# A Nanobody on the Charged Face of a Uridine Kinase Family Protein

## The surface being covered

The patch that this binder covers is built from helix faces and the loops that join them, and it is rich in charge. Arginines dominate, a few aspartates sit among them, and between the charges lie small stretches of proline, alanine, histidine and tryptophan. Such a surface offers a binder two kinds of foothold: charges that want an opposite partner, and modest nonpolar ground that wants a side chain of the right size.

The target is a uridine kinase family protein from Microbacteriaceae, and the sequence shown may be one domain of it. Enzymes of this family attach phosphate to uridine. The binder is a nanobody, a single antibody domain that reaches its target mainly through three loops, CDR1, CDR2 and CDR3. Residues in both chains are counted straight along the sequences below, not by an antibody numbering scheme.

Target sequence: MSPRTVGIDEVVTQITALRDARTPVIVGIDGAGGSGKSTLAAAIAERLGADAVVIPMDDFIVRERMLDDSWDRGWDHDRLLQQVITPLRRGEPVVYQRREWSSNSLSDPIAVPGASIVIVEGITALHPTLAPHWDLAIWVETDAMIALERGRARDAGNENAQHWELWSSNDARYRAEHEPHGRADLIVRGA

Starting nanobody: QVQLVESGGALVQPGGSLRLSCAASGFDNDGIKVRWYRQAPGKEREWVAGMDRGGDYKSYEDSVKGRFTISRDDARNTVYLQMNSLKPEDTAVYYCNVRSLGPYWGQGTQVTVSS

Predicted starting complex, target first:
Amino acid sequence: MSPRTVGIDEVVTQITALRDARTPVIVGIDGAGGSGKSTLAAAIAERLGADAVVIPMDDFIVRERMLDDSWDRGWDHDRLLQQVITPLRRGEPVVYQRREWSSNSLSDPIAVPGASIVIVEGITALHPTLAPHWDLAIWVETDAMIALERGRARDAGNENAQHWELWSSNDARYRAEHEPHGRADLIVRGA
Amino acid sequence: QVQLVESGGALVQPGGSLRLSCAASGFDNDGIKVRWYRQAPGKEREWVAGMDRGGDYKSYEDSVKGRFTISRDDARNTVYLQMNSLKPEDTAVYYCNVRSLGPYWGQGTQVTVSS
Repeated sequence: MSPRTVGIDEVVTQITALRDARTPVIVGIDGAGGSGKSTLAAAIAERLGADAVVIPMDDFIVRERMLDDSWDRGWDHDRLLQQVITPLRRGEPVVYQRREWSSNSLSDPIAVPGASIVIVEGITALHPTLAPHWDLAIWVETDAMIALERGRARDAGNENAQHWELWSSNDARYRAEHEPHGRADLIVRGA
Repeated sequence: QVQLVESGGALVQPGGSLRLSCAASGFDNDGIKVRWYRQAPGKEREWVAGMDRGGDYKSYEDSVKGRFTISRDDARNTVYLQMNSLKPEDTAVYYCNVRSLGPYWGQGTQVTVSS
């Protein structure tokens, strides 16, 4: 049961094949920090047009857990399930709250436009608590050193640059403990 | 040709148990993701249970947690839904769906929980 490594064209083809007028297609995209998950999600959504929306896992961060050795609890999976996945499964409007990094508070409600394809992307999207909910599960595979360097470059000049060794280590432990790459339907190599 | 056949639905008393089966054939795939849905009269189809591709991780709609169990037999290409402690609100047509096959829905199997 090894997942296939594919390019974005095959990913878009498989998402399109899953379309059902009665239920949205829910896609999970996971990978290490700096691996290119957000870029892939945006590219897929662009190919699919107005019929796709992207919900970033970073809207569900628990800030205090991102800064210590709580490697598998840094995302609020319960709120994601309650505010996004459950409404989708019930055919109800999706209205969720983002965790603001700077204030560490929840935002006002954010209404998500109706779409037949919903992409949830970010670290821990393929965690066991979430994996059973995805119609298509994608792992973005990128060399750990390349991903780390991208993350550091992105945060150069801000306070988060100092945390990337911790976050890279946490990503490695997540990969080792839960093997999300082995349970993905498809693997996409990060650029 | 792809076929999904649900079976095992029946009329049962509250508190009773049923085991539904979903037999899948006509496709060449390993690691099939199977979902159970249900549709009560006048309501939208709702997701009931699912498992990941590996079969190791399972999730359930809140109203059925602890009462329903999804499982599979890879050798027979069959998925099961064990339903215990049934309640009148579990009355519905139950469907299995293999999302890797596109929008295939069988005719379903009727579960009626009534005294």

All structures here are computed, and every effect on binding comes from a prediction model, not from a laboratory measurement.

In the starting model, CDR1 of the binder faces the target's W134, D135 and D185. K33 and R35 do most of the work there, each pairing with an aspartate. CDR2 lies over the target's P128, A131, P132, H133 and R183, using D52, Y57 and S59. CDR3 brings R99 to the target's D135 and P103 to its D20. Framework residues fill in the edges, with W47 against R89 and H133 of the target, and E61 paired with its R90.

## CDR1 against W134, D135 and D185

The first mutant makes two swaps in the binder, K to R at position 33 in CDR1 and S to G at position 100 in CDR3. Predicted binding is weaker, so the parent sequence stays as it is. In the parent, K33 forms a salt bridge with the target's D185 and hydrogen-bonds to the backbone of W134, while S100 only grazes L18. The mutant's model is too uncertain to show what replaces these contacts. Arginine keeps the positive charge, so a lost charge is not the explanation; its larger head group may fit less well, but the two swaps came together and neither can be singled out.

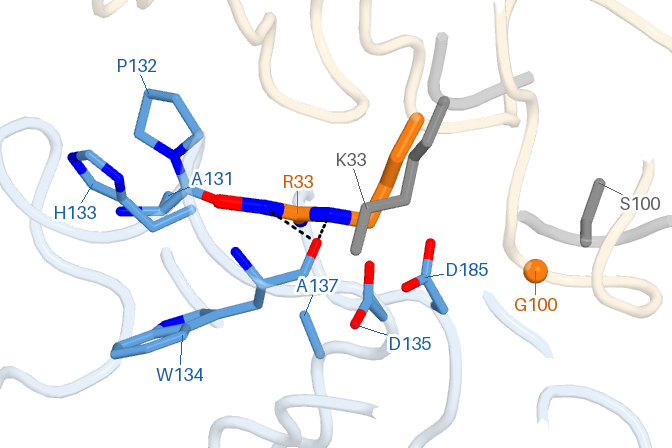
Close-up of K to R at position 33 and S to G at position 100, with the old side chains gray, the new ones orange and target residues including W134, D135 and D185 blue. Only one of the repeated predictions is pictured each time, with dashes for its possible hydrogen bonds; the text counts only contacts that most of the models share.

The next mutant carries one swap, R to E at position 35, also in CDR1. The modelled interaction gets much weaker, and the swap is dropped. R35 of the parent forms a salt bridge with the target's D135 and hydrogen-bonds to the backbone of P132 and W134, though it also sits near R89, a like charge. No reliable contacts can be read for E35. The likely reason is charge reversal: glutamate would face D135 as one negative group against another, and any relief near R89 does not appear to make up for it.

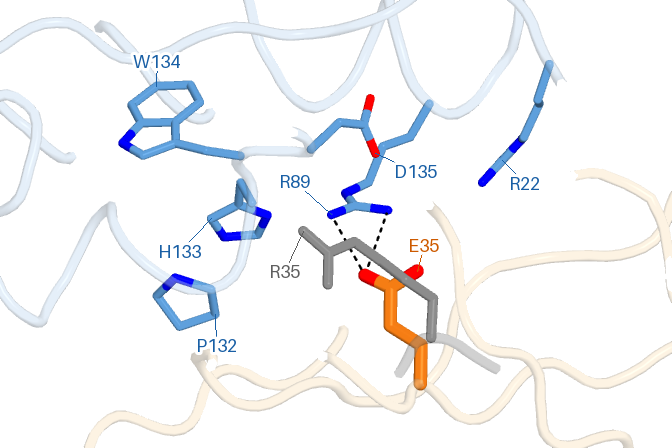
Close-up of R to E at position 35, with the target's R89, W134 and D135 among the residues drawn.

## CDR2 over P128, P132 and H133

Attention moves to CDR2, where the swap is Y to R at position 57. This mutant is predicted to bind much worse, and tyrosine is kept. Y57 rests against P128, P132 and R183 of the target, its aromatic ring covering both prolines and the arginine. The model gives no trustworthy placement for R57. An arginine here would bring a positive charge towards the target's own R183, and repulsion between the two probably contributes to the loss.

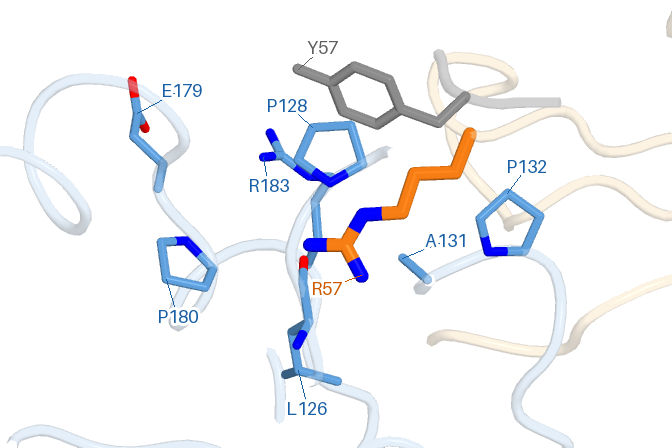
Close-up of Y to R at position 57, the mutant laid onto the parent's pose, near the target's P128, P132 and R183.

Two positions further along, the swap is S to A at position 59. Here predicted binding is stronger, and A59 becomes part of the parent sequence. S59 touches the target's P132 and H133 and hydrogen-bonds to H133. A59 keeps the contact with both residues but gives up the hydrogen bond, and elsewhere R53 of the binder loses its hydrogen bond to the backbone of A184. The listed contacts therefore show only losses and do not account for the gain. One plausible inference is that a small nonpolar side chain suits the ground beside P132 better than a polar one.

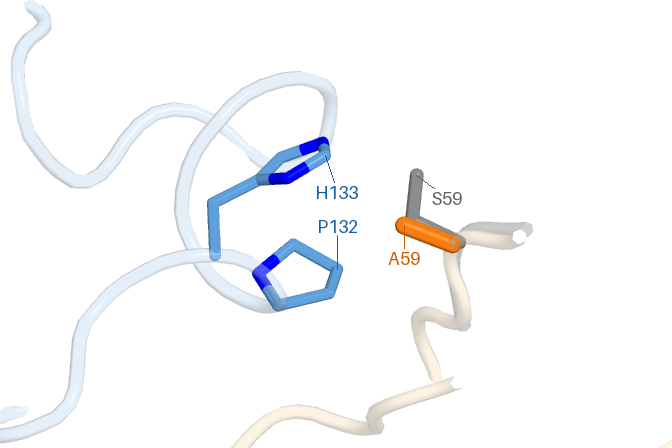
Close-up of S to A at position 59, facing the target's P132 and H133.

The same position is then changed again, A to V at position 59. This mutant is predicted to bind worse, and the parent keeps its alanine. V59 still rests on P132 and H133, and D52 of the binder even gains a contact with P132. Since valine is as nonpolar as alanine, polarity is not the issue; its extra bulk may be more than this spot comfortably holds.

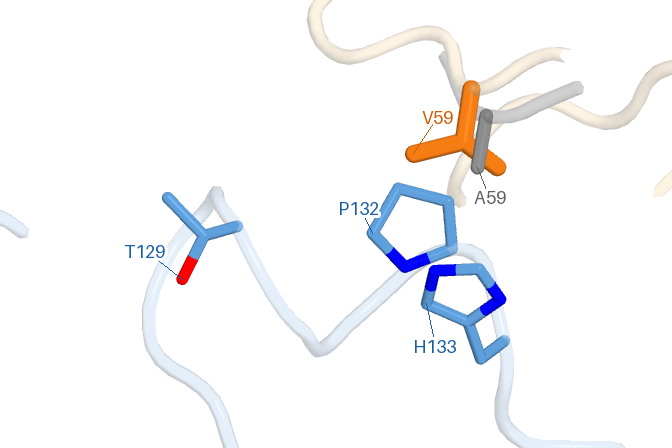
Close-up of A to V at position 59, with the target's T129, P132 and H133.

Another CDR2 mutant combines G to T at position 50 with Y to N at position 57. The modelled interaction is much weaker, and neither swap is carried forward. G50 lies at the margin of the contact with the target's P132, whereas Y57 covers P128, P132 and R183. The mutant's contacts cannot be read with confidence. Asparagine is smaller than tyrosine and has no aromatic ring, so lost cover over the prolines is a reasonable suspect, but the threonine arrives at the same time and may share the blame.

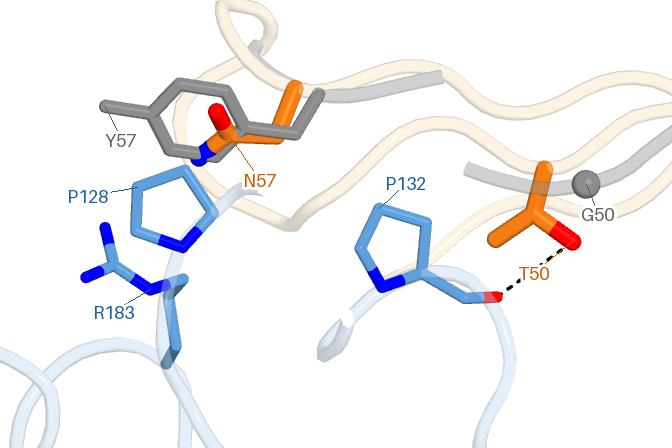
Close-up of G to T at position 50 and Y to N at position 57, by the target's P128, P132 and R183.

Next to that glycine, the swap is M to R at position 51. Predicted binding is weaker, and methionine remains. Both M51 in the parent and R51 in the mutant make only marginal contact with the target's P132, so the contacts say little about the cause. It may be that a charged side chain is simply less at ease than a nonpolar one beside a proline.

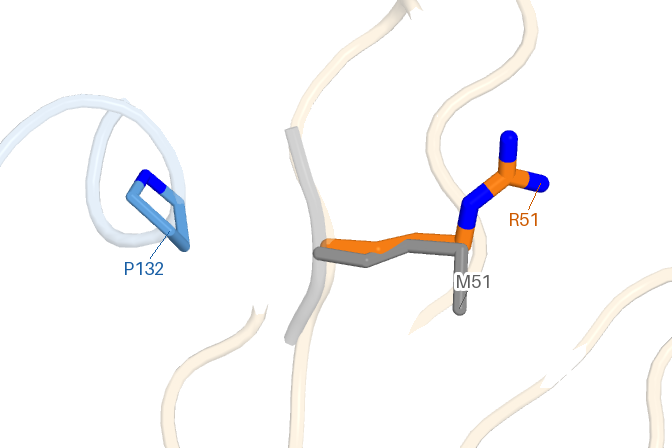
Close-up of M to R at position 51, with the target's P132.

## The CDR2 tip and CDR3, from R183 to D20

One mutant now reaches into two loops at once, with G to V at position 54 in CDR2 and P to L at position 103 in CDR3. It is predicted to bind much better, and both swaps join the parent sequence. G54 has no steady partner on the target, while V54 lies against R183. P103 only skims A17 and R19, while L103 settles against D20. Other binder residues gain as well: D56 forms a salt bridge with the target's R183, and R99 touches L18 and pairs with D135. The added nonpolar bulk at both positions probably helps fill the interface, but the swaps are not tested apart, so the gain belongs to the pair.

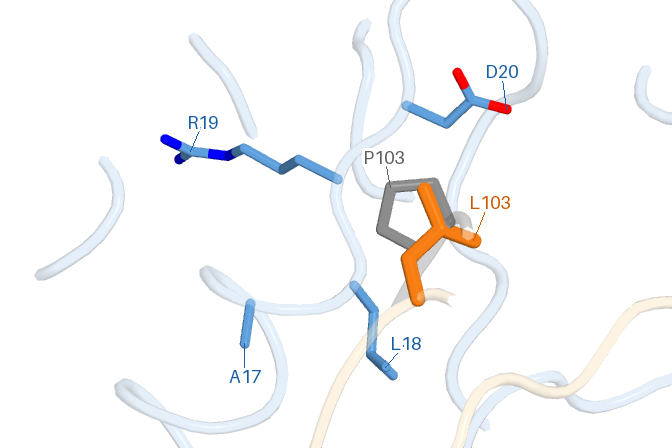
Close-up of P to L at position 103, near the target's A17, L18, R19 and D20.

## K33 and the aspartate D185

CDR1 returns with K to N at position 33. The modelled interaction becomes much weaker, and lysine stays. In the current parent, K33 hydrogen-bonds to the backbone of both W134 and D135 of the target and keeps its salt bridge with D185. No dependable contacts are available for N33. Asparagine is polar but uncharged, so it cannot form that salt bridge, which probably explains much of the loss.

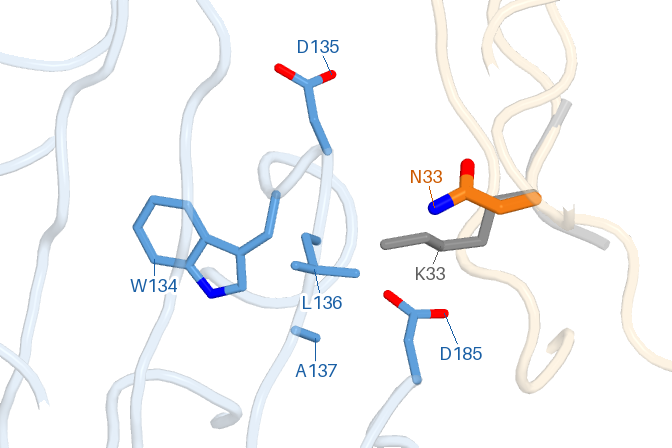
Close-up of K to N at position 33, the mutant laid onto the parent's pose, with the target's W134, D135 and D185.

## CDR2 and CDR3 around R183 and D135

In the glycine-containing tip of CDR2, the swap is G to D at position 55. Predicted binding is much weaker, and the glycine is retained. G55 has no steady contact with the target, and D55 cannot be placed reliably, so the contacts do not explain the result. Glycine has no side chain and allows a loop unusual freedom, and losing that freedom may disturb its neighbors.

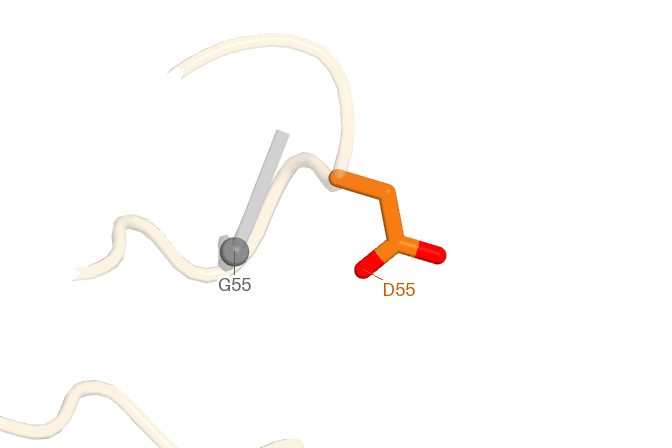
Close-up of G to D at position 55, where no target residue is close enough to be drawn.

A further mutant pairs D to I at position 52 in CDR2 with L to M at position 101 in CDR3. It is predicted to bind much worse, leaving the parent unchanged. D52 touches the target's A131 and forms a salt bridge with R183; L101 merely brushes R4 and Q14. Neither new side chain has a confident position. Isoleucine carries no charge and cannot answer R183, which makes it the likelier culprit, though the pairing with L101M leaves this unproven.

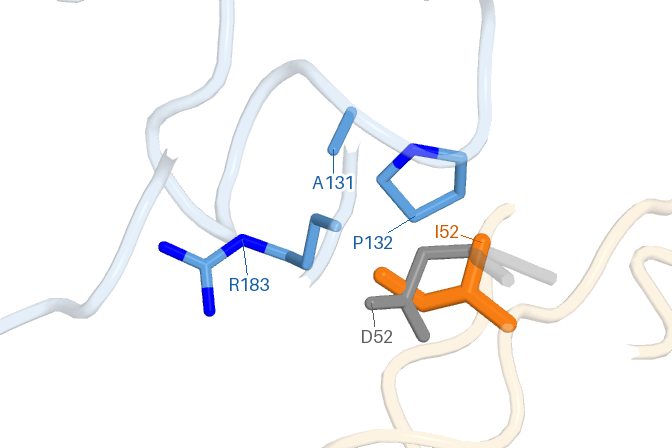
Close-up of D to I at position 52, with the target's A131, P132 and R183.

The same D to I swap at position 52 appears again, this time with G to D at position 31 in CDR1. Once more the modelled interaction is much weaker, and both swaps are set aside. G31 has no steady partner on the target, and the mutant's contacts are again unclear. The loss of D52's negative charge opposite R183 fits both mutants that carry isoleucine, yet each has a companion swap, so the inference stays a strong suspicion.

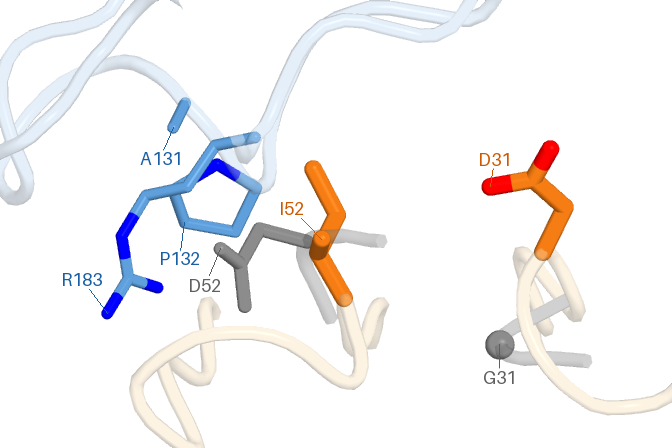
Close-up of D to I at position 52 and G to D at position 31, the mutant laid onto the parent's pose, with the target's A131, P132 and R183.

The following mutant joins Y to V at position 57 in CDR2 with R to G at position 99 in CDR3. Predicted binding is far weaker, and the parent holds. V57 keeps contact with the target's P128 and P132 but loses R183. The change at position 99 is broader. R99 forms salt bridges with D20 and D135, hydrogen-bonds to T23 and to the backbone of L18, T23 and P24, and rests on L18 and D135; G99 does no more than approach L18. R53 of the binder also loses a hydrogen bond to the backbone of G182. Removing a charged side chain with so many partners is probably costly, but the share owed to each swap is unknown.

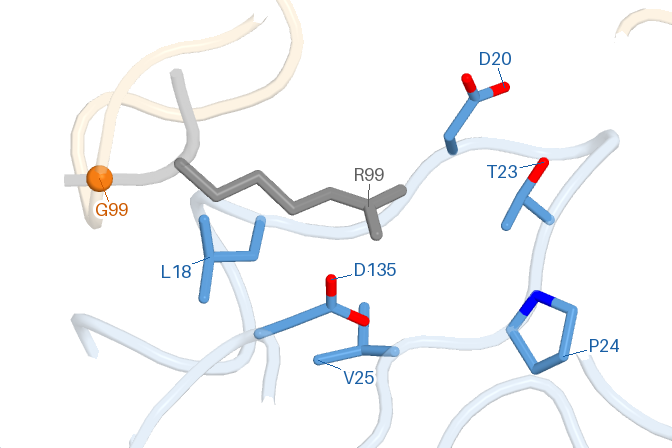
Close-up of R to G at position 99, surrounded by the target's L18, D20, T23, P24 and D135.

## The paired charges at D185 and R183

Position 33 is tested once more, now with K to L. This mutant is predicted to bind much worse, and lysine is kept. The parent's K33 holds D185 by a salt bridge and the backbone of W134 and D135 by hydrogen bonds, while L33 has no clear placement in the model. Leucine is nonpolar and can offer neither interaction, which likely accounts for the drop.

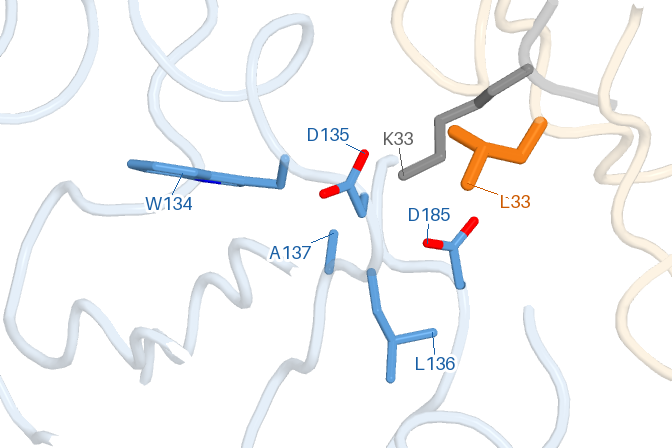
Close-up of K to L at position 33, with the target's W134, D135 and D185.

At the other charged corner, the swap is D to E at position 56 in CDR2. Predicted binding is essentially unchanged, so the parent sequence keeps its aspartate. D56 forms a salt bridge with the target's R183, and E56 forms the same one. The two side chains share a negative charge and differ only modestly in length, which fits the even result.

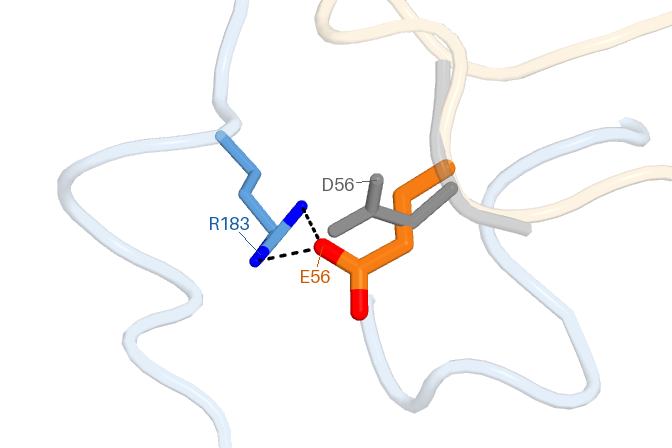
Close-up of D to E at position 56, facing the target's R183.

## The complete interface

The best design overall is the parent sequence as it now stands. It differs from the starting nanobody by three swaps, S to A at position 59, G to V at position 54 and P to L at position 103, and its predicted binding is far stronger than the starting design's.

Final nanobody: QVQLVESGGALVQPGGSLRLSCAASGFDNDGIKVRWYRQAPGKEREWVAGMDRVGDYKAYEDSVKGRFTISRDDARNTVYLQMNSLKPEDTAVYYCNVRSLGLYWGQGTQVTVSS

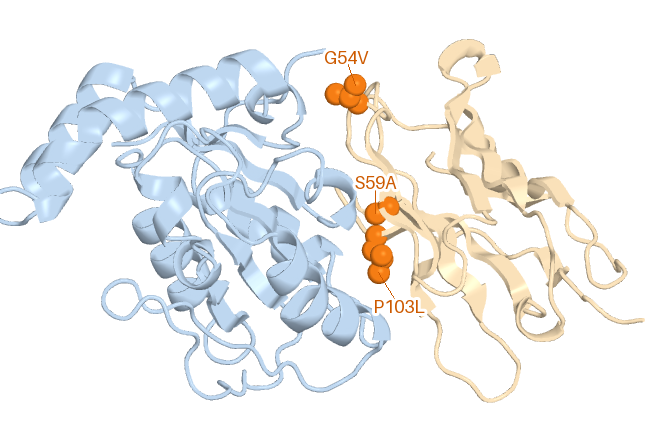
The whole final complex, with the target pale blue, the binder pale orange and the side chains that differ from the starting design shown as orange spheres.

## What this target wants from a binder

The predictions favor a binder that answers the target's charges one by one. Opposite D185, and beside the backbone of W134 and D135, they favor lysine at position 33: asparagine and leucine fare much worse, and arginine, tested only alongside S100G, also does worse. Opposite D135, they favor a positive residue at position 35, where glutamate is heavily penalized. R99 appears to serve D20, D135 and the T23 region together, although its removal is tested only alongside a change at Y57.

Around R183 the need is reversed. A negative charge at position 56 serves equally well as aspartate or glutamate, and D52 seems valuable, though both of its tests include a second swap. A positive charge at position 57 is best avoided. Tyrosine is the favored residue there, since arginine alone does much worse, and asparagine and valine also appear in much weaker mutants, each with a companion change.

On the nonpolar ground by P132 and H133, size matters as much as polarity: alanine at position 59 is preferred to both serine and valine. V54 and L103 are favored as a pair, against R183 and D20, with their separate contributions unresolved. G55 is better left alone, even though it touches nothing steadily, a reminder that a loop residue can matter without meeting the target. Whether any of these nanobodies truly binds remains unknown until it is tested.